Mutating a minibinder against a putative phage major tail protein

The target was a putative major tail protein from unclassified Caudoviricetes, possibly a single domain of it.

Target sequence: MADCNAIKNATLGAGTIFRVSYDCGETFEEVEGMTGVGVIGEMSESVETTSIKDRTRTYIPSIKTPASKTFTGNHRPEIAAQAKFIAAADANQSVIIQIDLPTNPITRATAGYALLGHQINEPTPDGAITFTINAQGSGPTKKEYIPVIAVTGITVSPTTLTGAPGATGELTFTITPATATNKKIQLFSEDPASVGISAHPTDPLKAIVTYVRDTTTPVNVSATTEDGFFKAVAAVTVDTP

Starting binder, 78 residues: SDEEYEYAYELYLERAKDYGLDEFGKENPPPVNFFLAEFLDDFLQNFDEENFEEDLEIALQEFLEEMYEDKKKFLALQ

Co-folded model of the target and the binder:
């Protein structure tokens, strides 16, 4: 027999983006750590009424209740977007949820929900702590298919940086083509004790380089694209004047 | 129920062949499995128990026709 349990809950795989709008779809925030969408069952009911007298019954077609949903994720209280989503659930807020599935083209499912609180699930023997947010659907799911434009390269400017301990520098990354669908990058330092690298606060294609302590040879820092694993490298020298 | 879920899923498998979704839904997005799970959960929460099979036939045909149109859109954008 087919594995019915594998079908009852949609697991959100790697590359899935879960977004919540708190302003009726004008802006969306990504919520990291979401792992699944499930259903808490409510059954459709037919309502039978007797309108007059014992001889005639009026059949009223059932009023279908939009299904209850659950949104499950790994509980990471340090993630501000997740804490905001949980707080909205405890406030019974209405939101729009947009899920991008990592297909080619991308499949985007968008629907409205009234949130019905959260719960922290009991840890599994493996120690994972998850949370579940219950929700009542408020309309149909909209489906969109969004063409994928692949990354074909990444460059960095400047390719070398020099600075004194306590100062910072900046790197700018350029992804080809500029219209690429997935512009996410991972930052890396070969020696973070000497040279730190972190995301720029307002531009996801920039990085802040922190000069921590003198280097004996240049330290490579890099960005690697999530799409296609293209890499750009800059060499950083820290030198006390 | 689990029995109703299994029946609906097996019926989906049989009917999906007529729409060419049996190979399409197995190996790739569009995520027929994601929307199938949502469809089955919604149906099993909302059907009239006295008309389970009849309601399922109607709802499943509508779902399959929708997924067939989605398949065409999906392939056109690749």
């Amino acid at each position: 027999m087919a594995d019915c349990n594998a079908i009852k809950n949609a697991t959100l795989g790697a590359g899935t983006i879960f977004r919540v709008s708190y302003d009726c779809g004008e802006t969306f925030e990504e919520v990291e750590g979401m792992t699944g969408v499930g259903v808490i069952g409510e059954m459709s009911e037919s309502v039978e009424t007797t309108s007059i007298k014992d001889r005639t019954r009026t059949y009223i077609p059932s009023i279908k209740t939009p299904a209850s949903k659950t949104f499950t994720g790994n509980h990471r209280p340090e993630i501000a977007a997740q804490a905001k989503f949980i707080a909205a659930a405890d406030a019974n807020q209405s939101v729009i949820i947009q899920i991008d599935l990592p297909t080619n083209p991308i499949t985007r499912a968008t629907a409205g929900y009234a949130l019905l609180g959260h719960q922290i699930n009991e840890p599994t023997p493996d120690g994972a702590i998850t949370f579940t947010i219950n929700a009542q659907g408020s309309g149909p799911t909209k489906k969109e298919y969004i063409p994928v434009i692949a990354v074909t390269g990444i460059t960095v400017s400047p390719t070398t940086l020099t600075g004194a301990p306590g100062a910072t520098g900046e790197l700018t990354f350029t992804i080809t083509p500029a219209t690429a669908t997935n512009k996410k990058i991972q930052l890396f330092s070969e020696d973070p004790a000497s040279v730190g690298i972190s995301a720029h606060p307002t531009d996801p294609l920039k990085a802040i380089v922190t000069y921590v302590r003198d280097t004996t040879t240049p330290v490579n820092v890099s960005a690697t694209t999530e799409d296609g694993f293209f890499k750009a490298v800059a060499a950083v020298t820290v030198d006390t004047p | 129920s689990d029995e109703e879920y299994e029946y609906a899923y097996e019926l989906y498998l049989e009917r999906a062949k007529d729409y060419g979704l049996d190979e399409f839904g197995k190996e790739n997005p569009p995520p027929v499995n994601f929307f199938l799970a949502e469809f089955l959960d919604d149906f099993l929460q909302n059907f009239d128990e006295e008309n389970f099979e009849e309601d399922l036939e109607i709802a499943l045909q509508e779902f399959l026709e929708e997924m067939y149109e989605d398949k065409k859109k999906f392939l056109a954008l690749q």

All structures and outcomes here came from computer prediction, and none from experiment.

The first candidate was Y9->L/Q45->R/F74->K. In the starting binder, our first baseline, Y9 lay against target A2 and I7, and Q45 rested on A67 while hydrogen bonding to the backbone of S68. F74 covered target T103, N104, P105 and Y145. Predicted affinity was severely compromised, and the binder could no longer be placed reliably. Putting a charge where the F74 ring had been looked costly, but any of the three mutations could have been responsible.

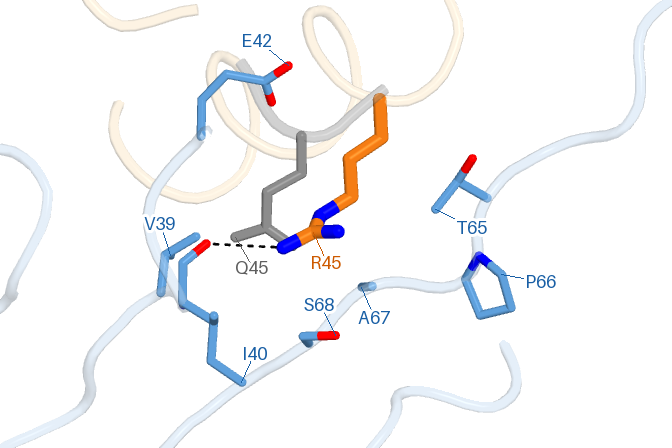
Q45->R near target T65, A67 and S68, with the old side chain gray, the new one orange and target residues blue. The close-ups each come from a single predicted structure, whose polar contacts are dashed; the text counts only contacts that most of the models share.

Next came D2->Y/P31->Q/F74->E. Binder D2 had formed a salt bridge with target K8, P31 had touched T103 and T107, and F74 had sat by P105 and Y145. The computed verdict on binding was strongly unfavorable, with no trustworthy complex to inspect. Both charges had now fared badly at position 74, consistent with a need for a nonpolar side chain, though neither was tested alone.

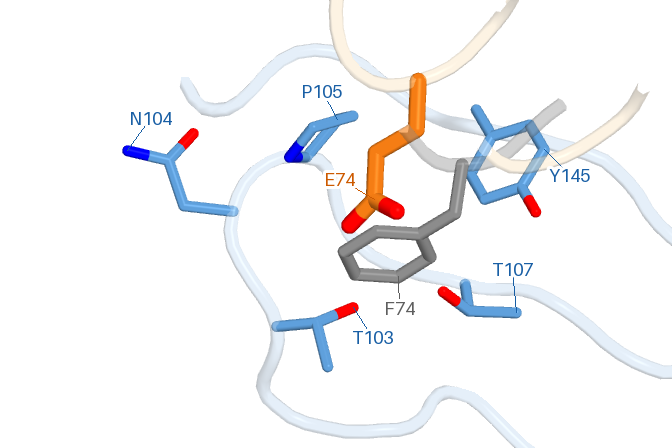
F74->E beside target T103, N104, P105 and Y145.

F35->N changed a single residue in the binder's third helix, whose ring had lain across target T107, A109 and K143. The complex was predicted to be much less stable, and its arrangement became uncertain. Asparagine is short and polar, so it probably could not cover the threonine methyl, the alanine and the lysine's hydrocarbon stem as the ring had.

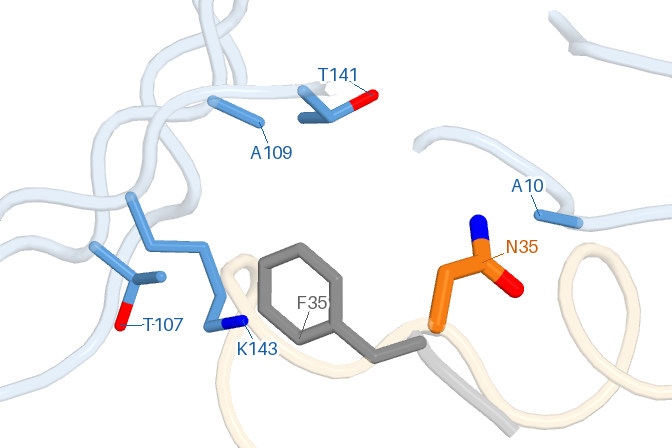
F35->N laid onto the earlier pose, near target T107, A109 and K143.

In D2->E/L44->F/D70->F, the binder residues replaced were D2, the partner of target K8; L44, which had no consistent target contact; and D70, which paired with target K143 and both touched and hydrogen bonded to Y145. Introducing these mutations sharply decreased predicted affinity and left no credible binding mode. Phenylalanine can make neither of D70's polar interactions, which made it a suspect, although extra bulk at position 44 might also have disturbed the binder.

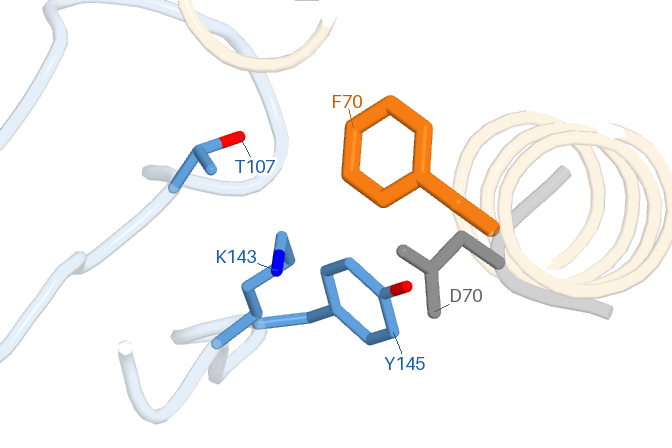
D70->F next to target T107, K143 and Y145.

The candidate D2->E/F35->N/F47->N lengthened the acid facing target K8, replaced the ring over T107, A109 and K143, and altered a binder loop residue that made no regular contact with the target. Modelled affinity was badly compromised, and no dependable structure emerged. F35->N had done as much by itself, so this said little about the other two mutations.

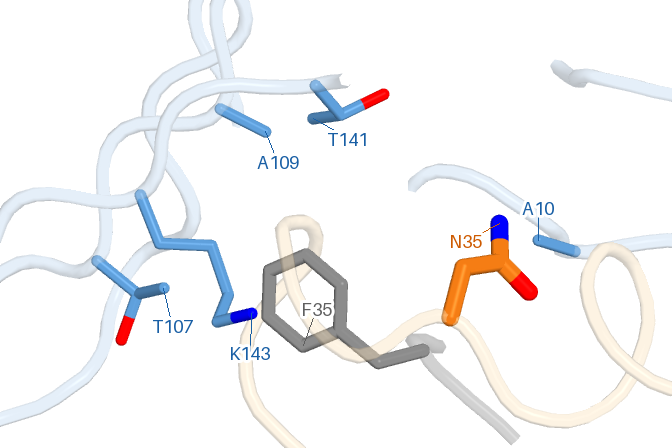
F35->N laid onto the earlier pose, with target A10, T107, A109, T141 and K143.

L77->S addressed the end of the binder's fourth helix, where the leucine leaned on target P105 and Y145. The prediction for binding was unfavorable. Serine made no lasting contact, and the binder moved: its P29 reached target N104 and Y145, while A37 left I7, F74 left T103, and Q78 lost its hydrogen bond to the N104 backbone. Serine was presumably too small and polar to cover those rings.

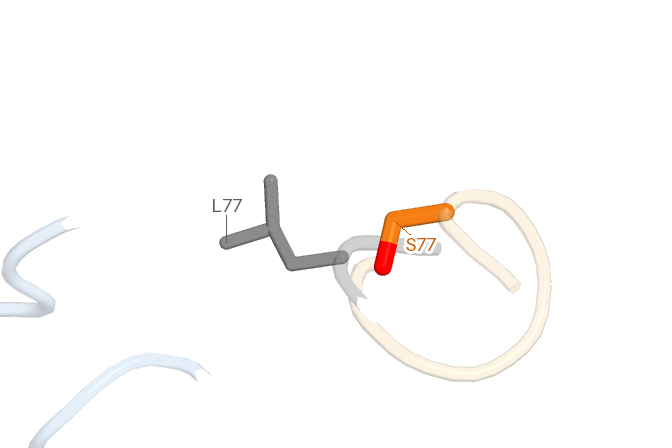
L77->S, with the old binder laid onto the new pose and no target residue near enough to draw.

L77->Y put a large aromatic residue at the same spot beside target P105 and Y145. The modelled complex was less stable than the baseline. Tyrosine also failed to engage the target. Binder P29 picked up N104, P105 and Y145, but F74 came away from T103 and N104, and E6 from C4. With both a smaller and a larger residue doing worse, the site seemed to suit leucine's particular shape and nonpolar character.

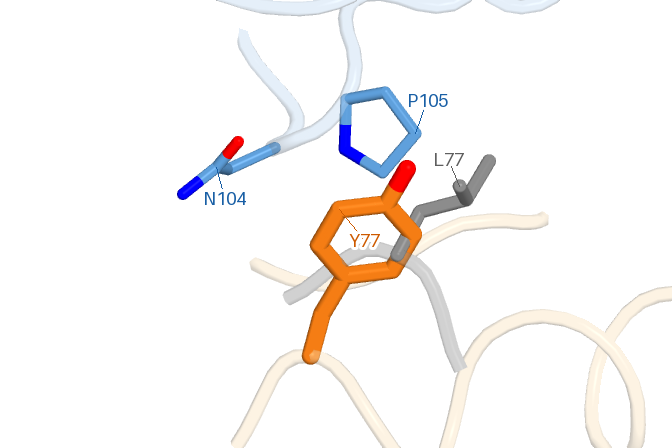
L77->Y near target N104 and P105, with the old binder laid onto the new pose.

Y5->D/D42->R/L77->R spanned three binder helices. Y5 had nestled against target C4, I7 and K8 and hydrogen bonded to the K8 backbone, D42 had a salt bridge to K69, and L77 touched P105 and Y145. These mutations greatly decreased computed affinity, and the binder's position could not be resolved. Each had a plausible cost, since two nonpolar contacts became charged and a positive residue now faced a lysine, but their shares could not be separated.

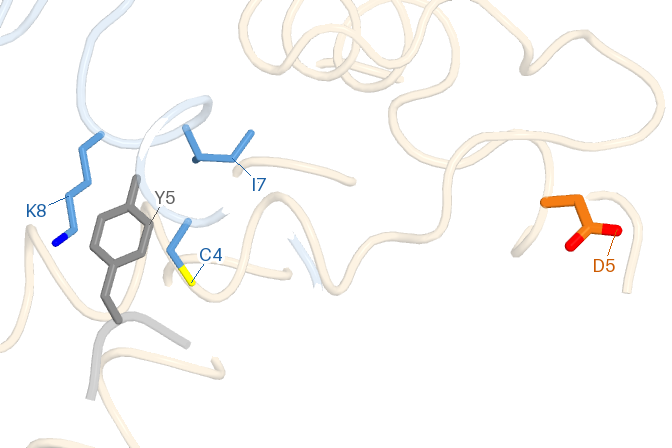
Y5->D laid onto the earlier pose, beside target C4, I7 and K8.

F34->D replaced the binder ring that rested on target A10 and L101. Predicted affinity was heavily compromised, with no convincing placement of the binder. This patch, with L12, I99 and A109 nearby, is hydrocarbon, so an aspartate would likely have to shed water with no compensating partner.

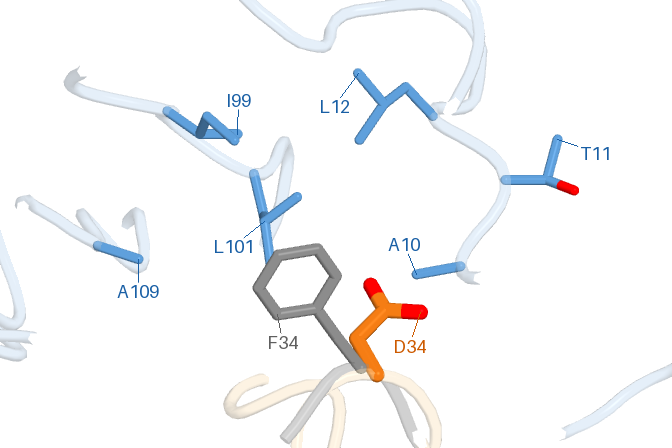
F34->D laid onto the earlier pose, among target A10, L12, I99, L101 and A109.

Then came E4->R/E38->Q/K73->E. Binder E4 had no persistent contact, E38 hydrogen bonded to target T141, and K73 only grazed Y145. The computed binding verdict was favorable, and this candidate became the baseline. The binder settled differently, with E73 against target Y145, Q38 just brushing K69, and R4 still not engaged. An acid at position 73 may have suited the neighborhood of target K143 better than a lysine, but no mutation could be credited individually.

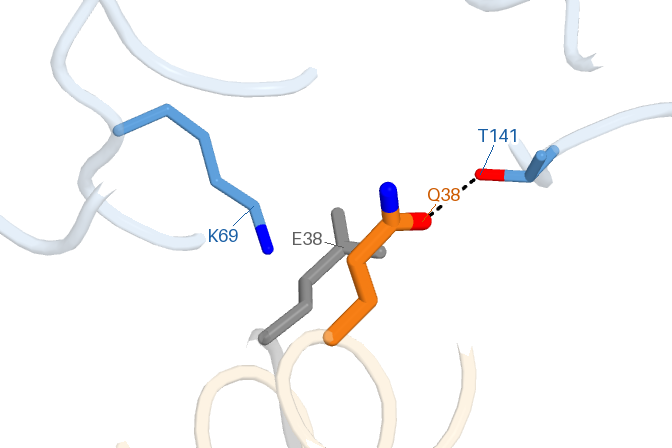
E38->Q with target K69 and T141.

L44->A, made on this new baseline, trimmed a third-helix residue that had no stable contact with the target. The complex was expected to be less stable. The binder repositioned, and its A44, R4 and F47 all met target M43, so the added contacts did not explain the result. Perhaps leucine had been supporting the binder's own fold.

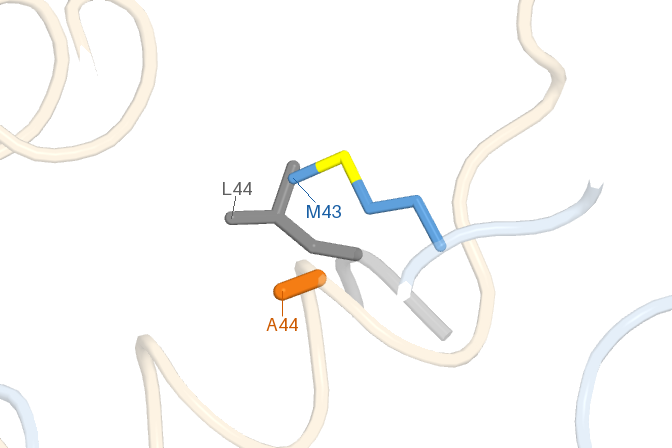
L44->A beside target M43.

E3->S removed an acid near the binder's N terminus that did not consistently reach the target. It left predicted affinity essentially unchanged and was not kept. Serine stayed uninvolved too. In a somewhat altered arrangement, binder Q78 gained contact with target P105 while P31 lost L101. Position 3 apparently contributed little.

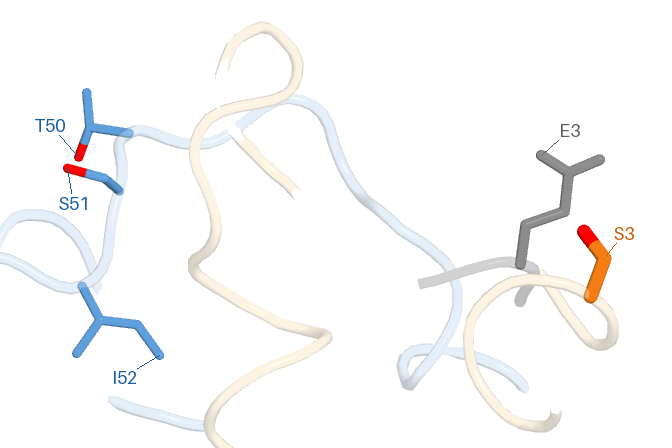
E3->S with target T50, S51 and I52.

P31->M changed a proline near the start of the binder's third helix, which in this baseline touched target L101 and T107. Modelled affinity improved, and the mutation was carried forward. Methionine kept T107 and extended to Y145 in place of L101. As the binder adjusted, its P30 met target T103, F34 met I99 and A37 met A10. The longer, flexible nonpolar side chain probably filled this space better and let its neighbors seat more closely.

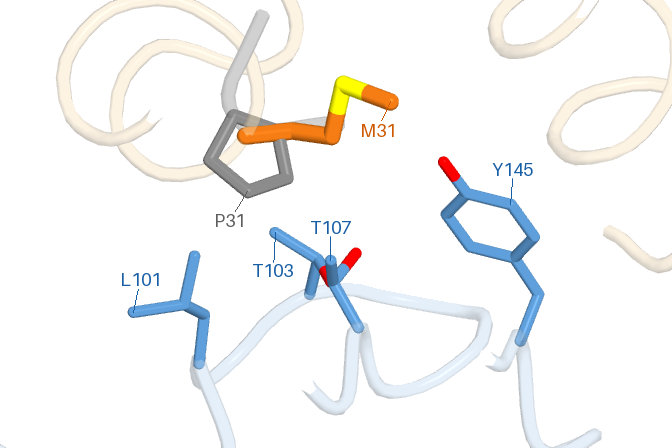
P31->M among target L101, T103, T107 and Y145.

F35->W enlarged the binder ring lying over target T107, A109 and K143. The prediction for binding was favorable, and W35 joined the baseline. Tryptophan retained those contacts, added T141 and hydrogen bonded to Y145, while neighboring binder F34 gained target A109. The indole offers a broad face together with an NH donor, which likely explained why it succeeded where asparagine, polar but without that surface, had not.

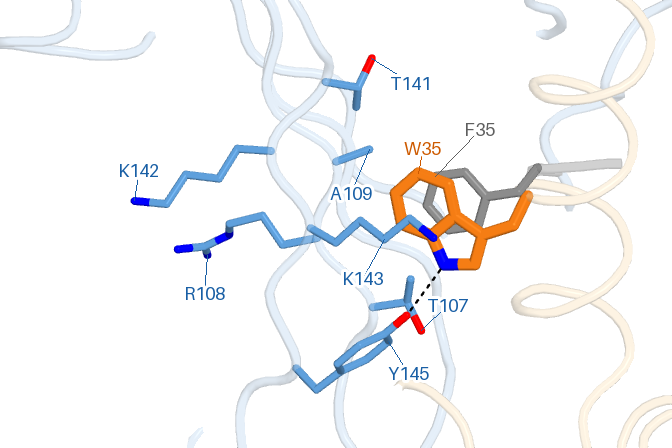
F35->W with target T107, A109, T141, K143 and Y145.

F34->V substituted a small branched side chain for the ring, which by now contacted target L12, I99, L101 and A109. The complex was computed to be less stable, and the baseline stood. Valine reached only L101. The binder slid, its P30 leaving target T103 and A37 leaving A10; Q38 traded a hydrogen bond to K69 for one to T141, and Y5 gained one to the I7 backbone. Valine was milder than aspartate had been on the starting design, suggesting that this site needed both hydrophobicity and bulk.

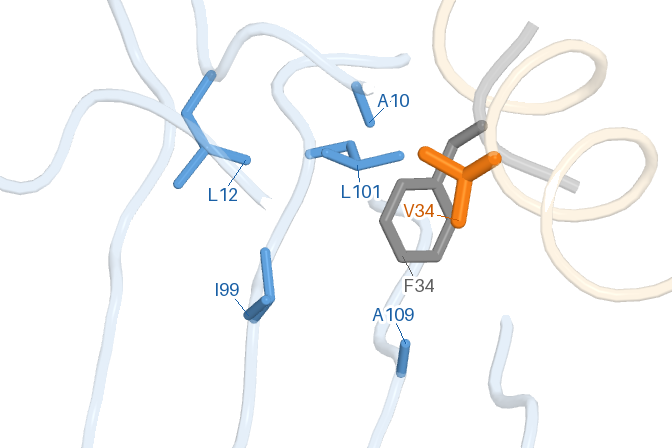
F34->V facing target A10, L12, I99, L101 and A109.

D48->S altered a binder loop residue that made only glancing contact with target K53 and R57. It left expected affinity about where it was and was not adopted. Serine just skimmed target E48. Despite the complementary charges, the aspartate had probably been too peripheral to matter much.

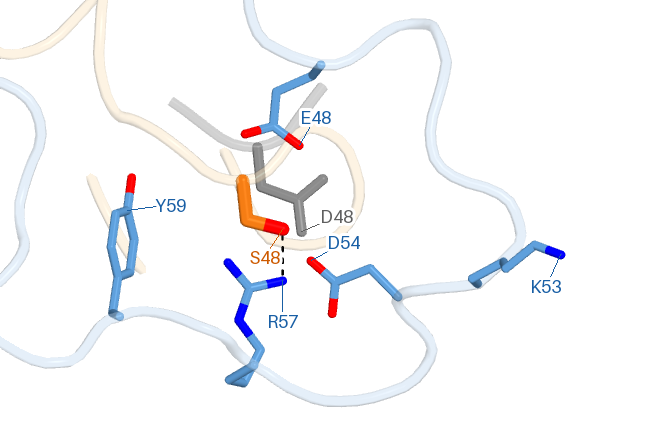
Binder D48->S near target E48, K53 and R57.

In A37->I/D70->Y/E73->D, the original alanine had fitted against target I7 and A10, D70 had held K143 and Y145, and E73 had lain along Y145. Predicted affinity was severely compromised, and the complex had no reliable geometry. Isoleucine may have crowded a close approach, tyrosine could not keep the salt bridge, and aspartate had less reach than glutamate. Both aromatic replacements of D70 had now appeared in poor candidates, though always alongside other mutations.

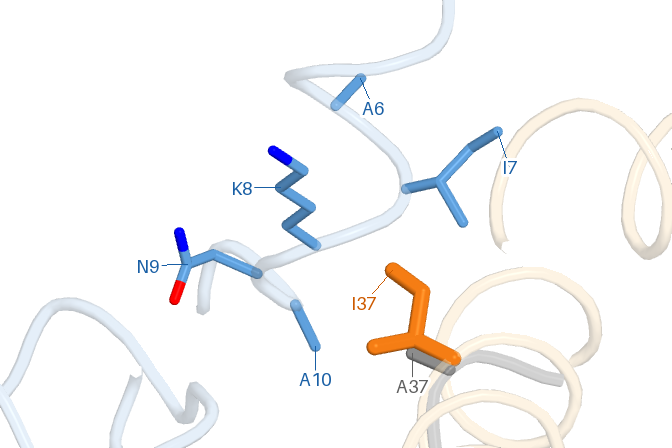
A37->I beside target I7, K8 and A10.

Q38->L/D41->N/E50->L replaced three polar binder residues. Q38 hydrogen bonded to target K69, D41 touched V39 and formed a salt bridge with K69, and E50 had a marginal contact with K53. The computed binding verdict was neutral, so the baseline stayed. L38 lay against K69, N41 kept V39 without the salt bridge, and L50 made no sustained contact. Nonpolar contact with the lysine's stem may have offset the lost polar interactions, or these may have been worth little.

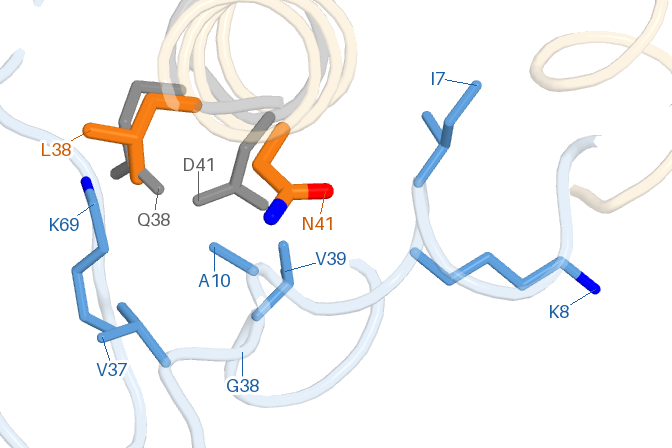
D41->N and Q38->L near target V37, G38, V39 and K69.

The best design overall was the F35->W candidate, carrying E4->R/P31->M/E38->Q/F35->W/K73->E relative to the start. It was predicted to bind far better than the starting binder, with a confidently modelled interface.

Final sequence: SDERYEYAYELYLERAKDYGLDEFGKENPPMVNFWLAQFLDDFLQNFDEENFEEDLEIALQEFLEEMYEDKKEFLALQ

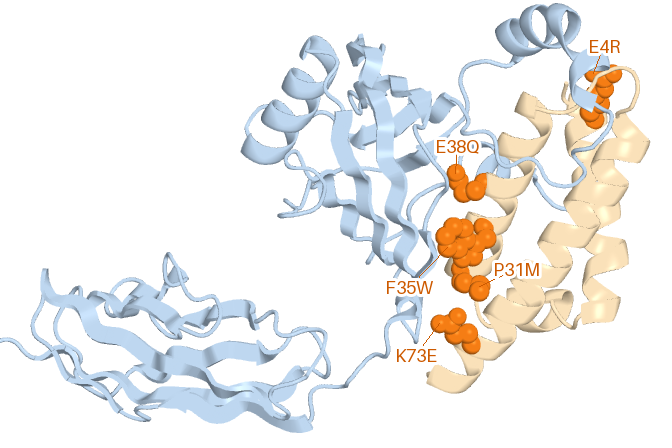
The final complex, with the target pale blue, the binder pale orange and side chains that differ from the start as orange spheres.

For this target, the predictions favor a substantial nonpolar core on the binder's third helix. Position 34 wants a large hydrophobe such as phenylalanine against target L12, I99, L101 and A109. Position 35 did best with tryptophan, covering T107, A109, T141 and K143 and hydrogen bonding to Y145, and position 31 with methionine reaching T107 and Y145. On the fourth helix, leucine at 77 was preferred against target P105 and Y145. These preferences rested on single mutations, as did keeping L44, whose role may be internal.

With less certainty, the predictions also favor binder F74 over target T103, N104, P105 and Y145, D70 paired with K143 and Y145, and E73 alongside Y145. The same goes for Y5, Y9 and a small A37 around target C4, I7, K8 and A10, and for acids at 2 and 42 facing K8 and K69. Binder positions 3 and 48 tolerated serine, and 38, 41 and 50 tolerated a joint change. The mutations to avoid are those that shrink the rings at 34 and 35 or put small polar residues there, swap L77 for serine or tyrosine, or cut L44 back to alanine, and probably those that put a charge at 74 or remove the acid at 70.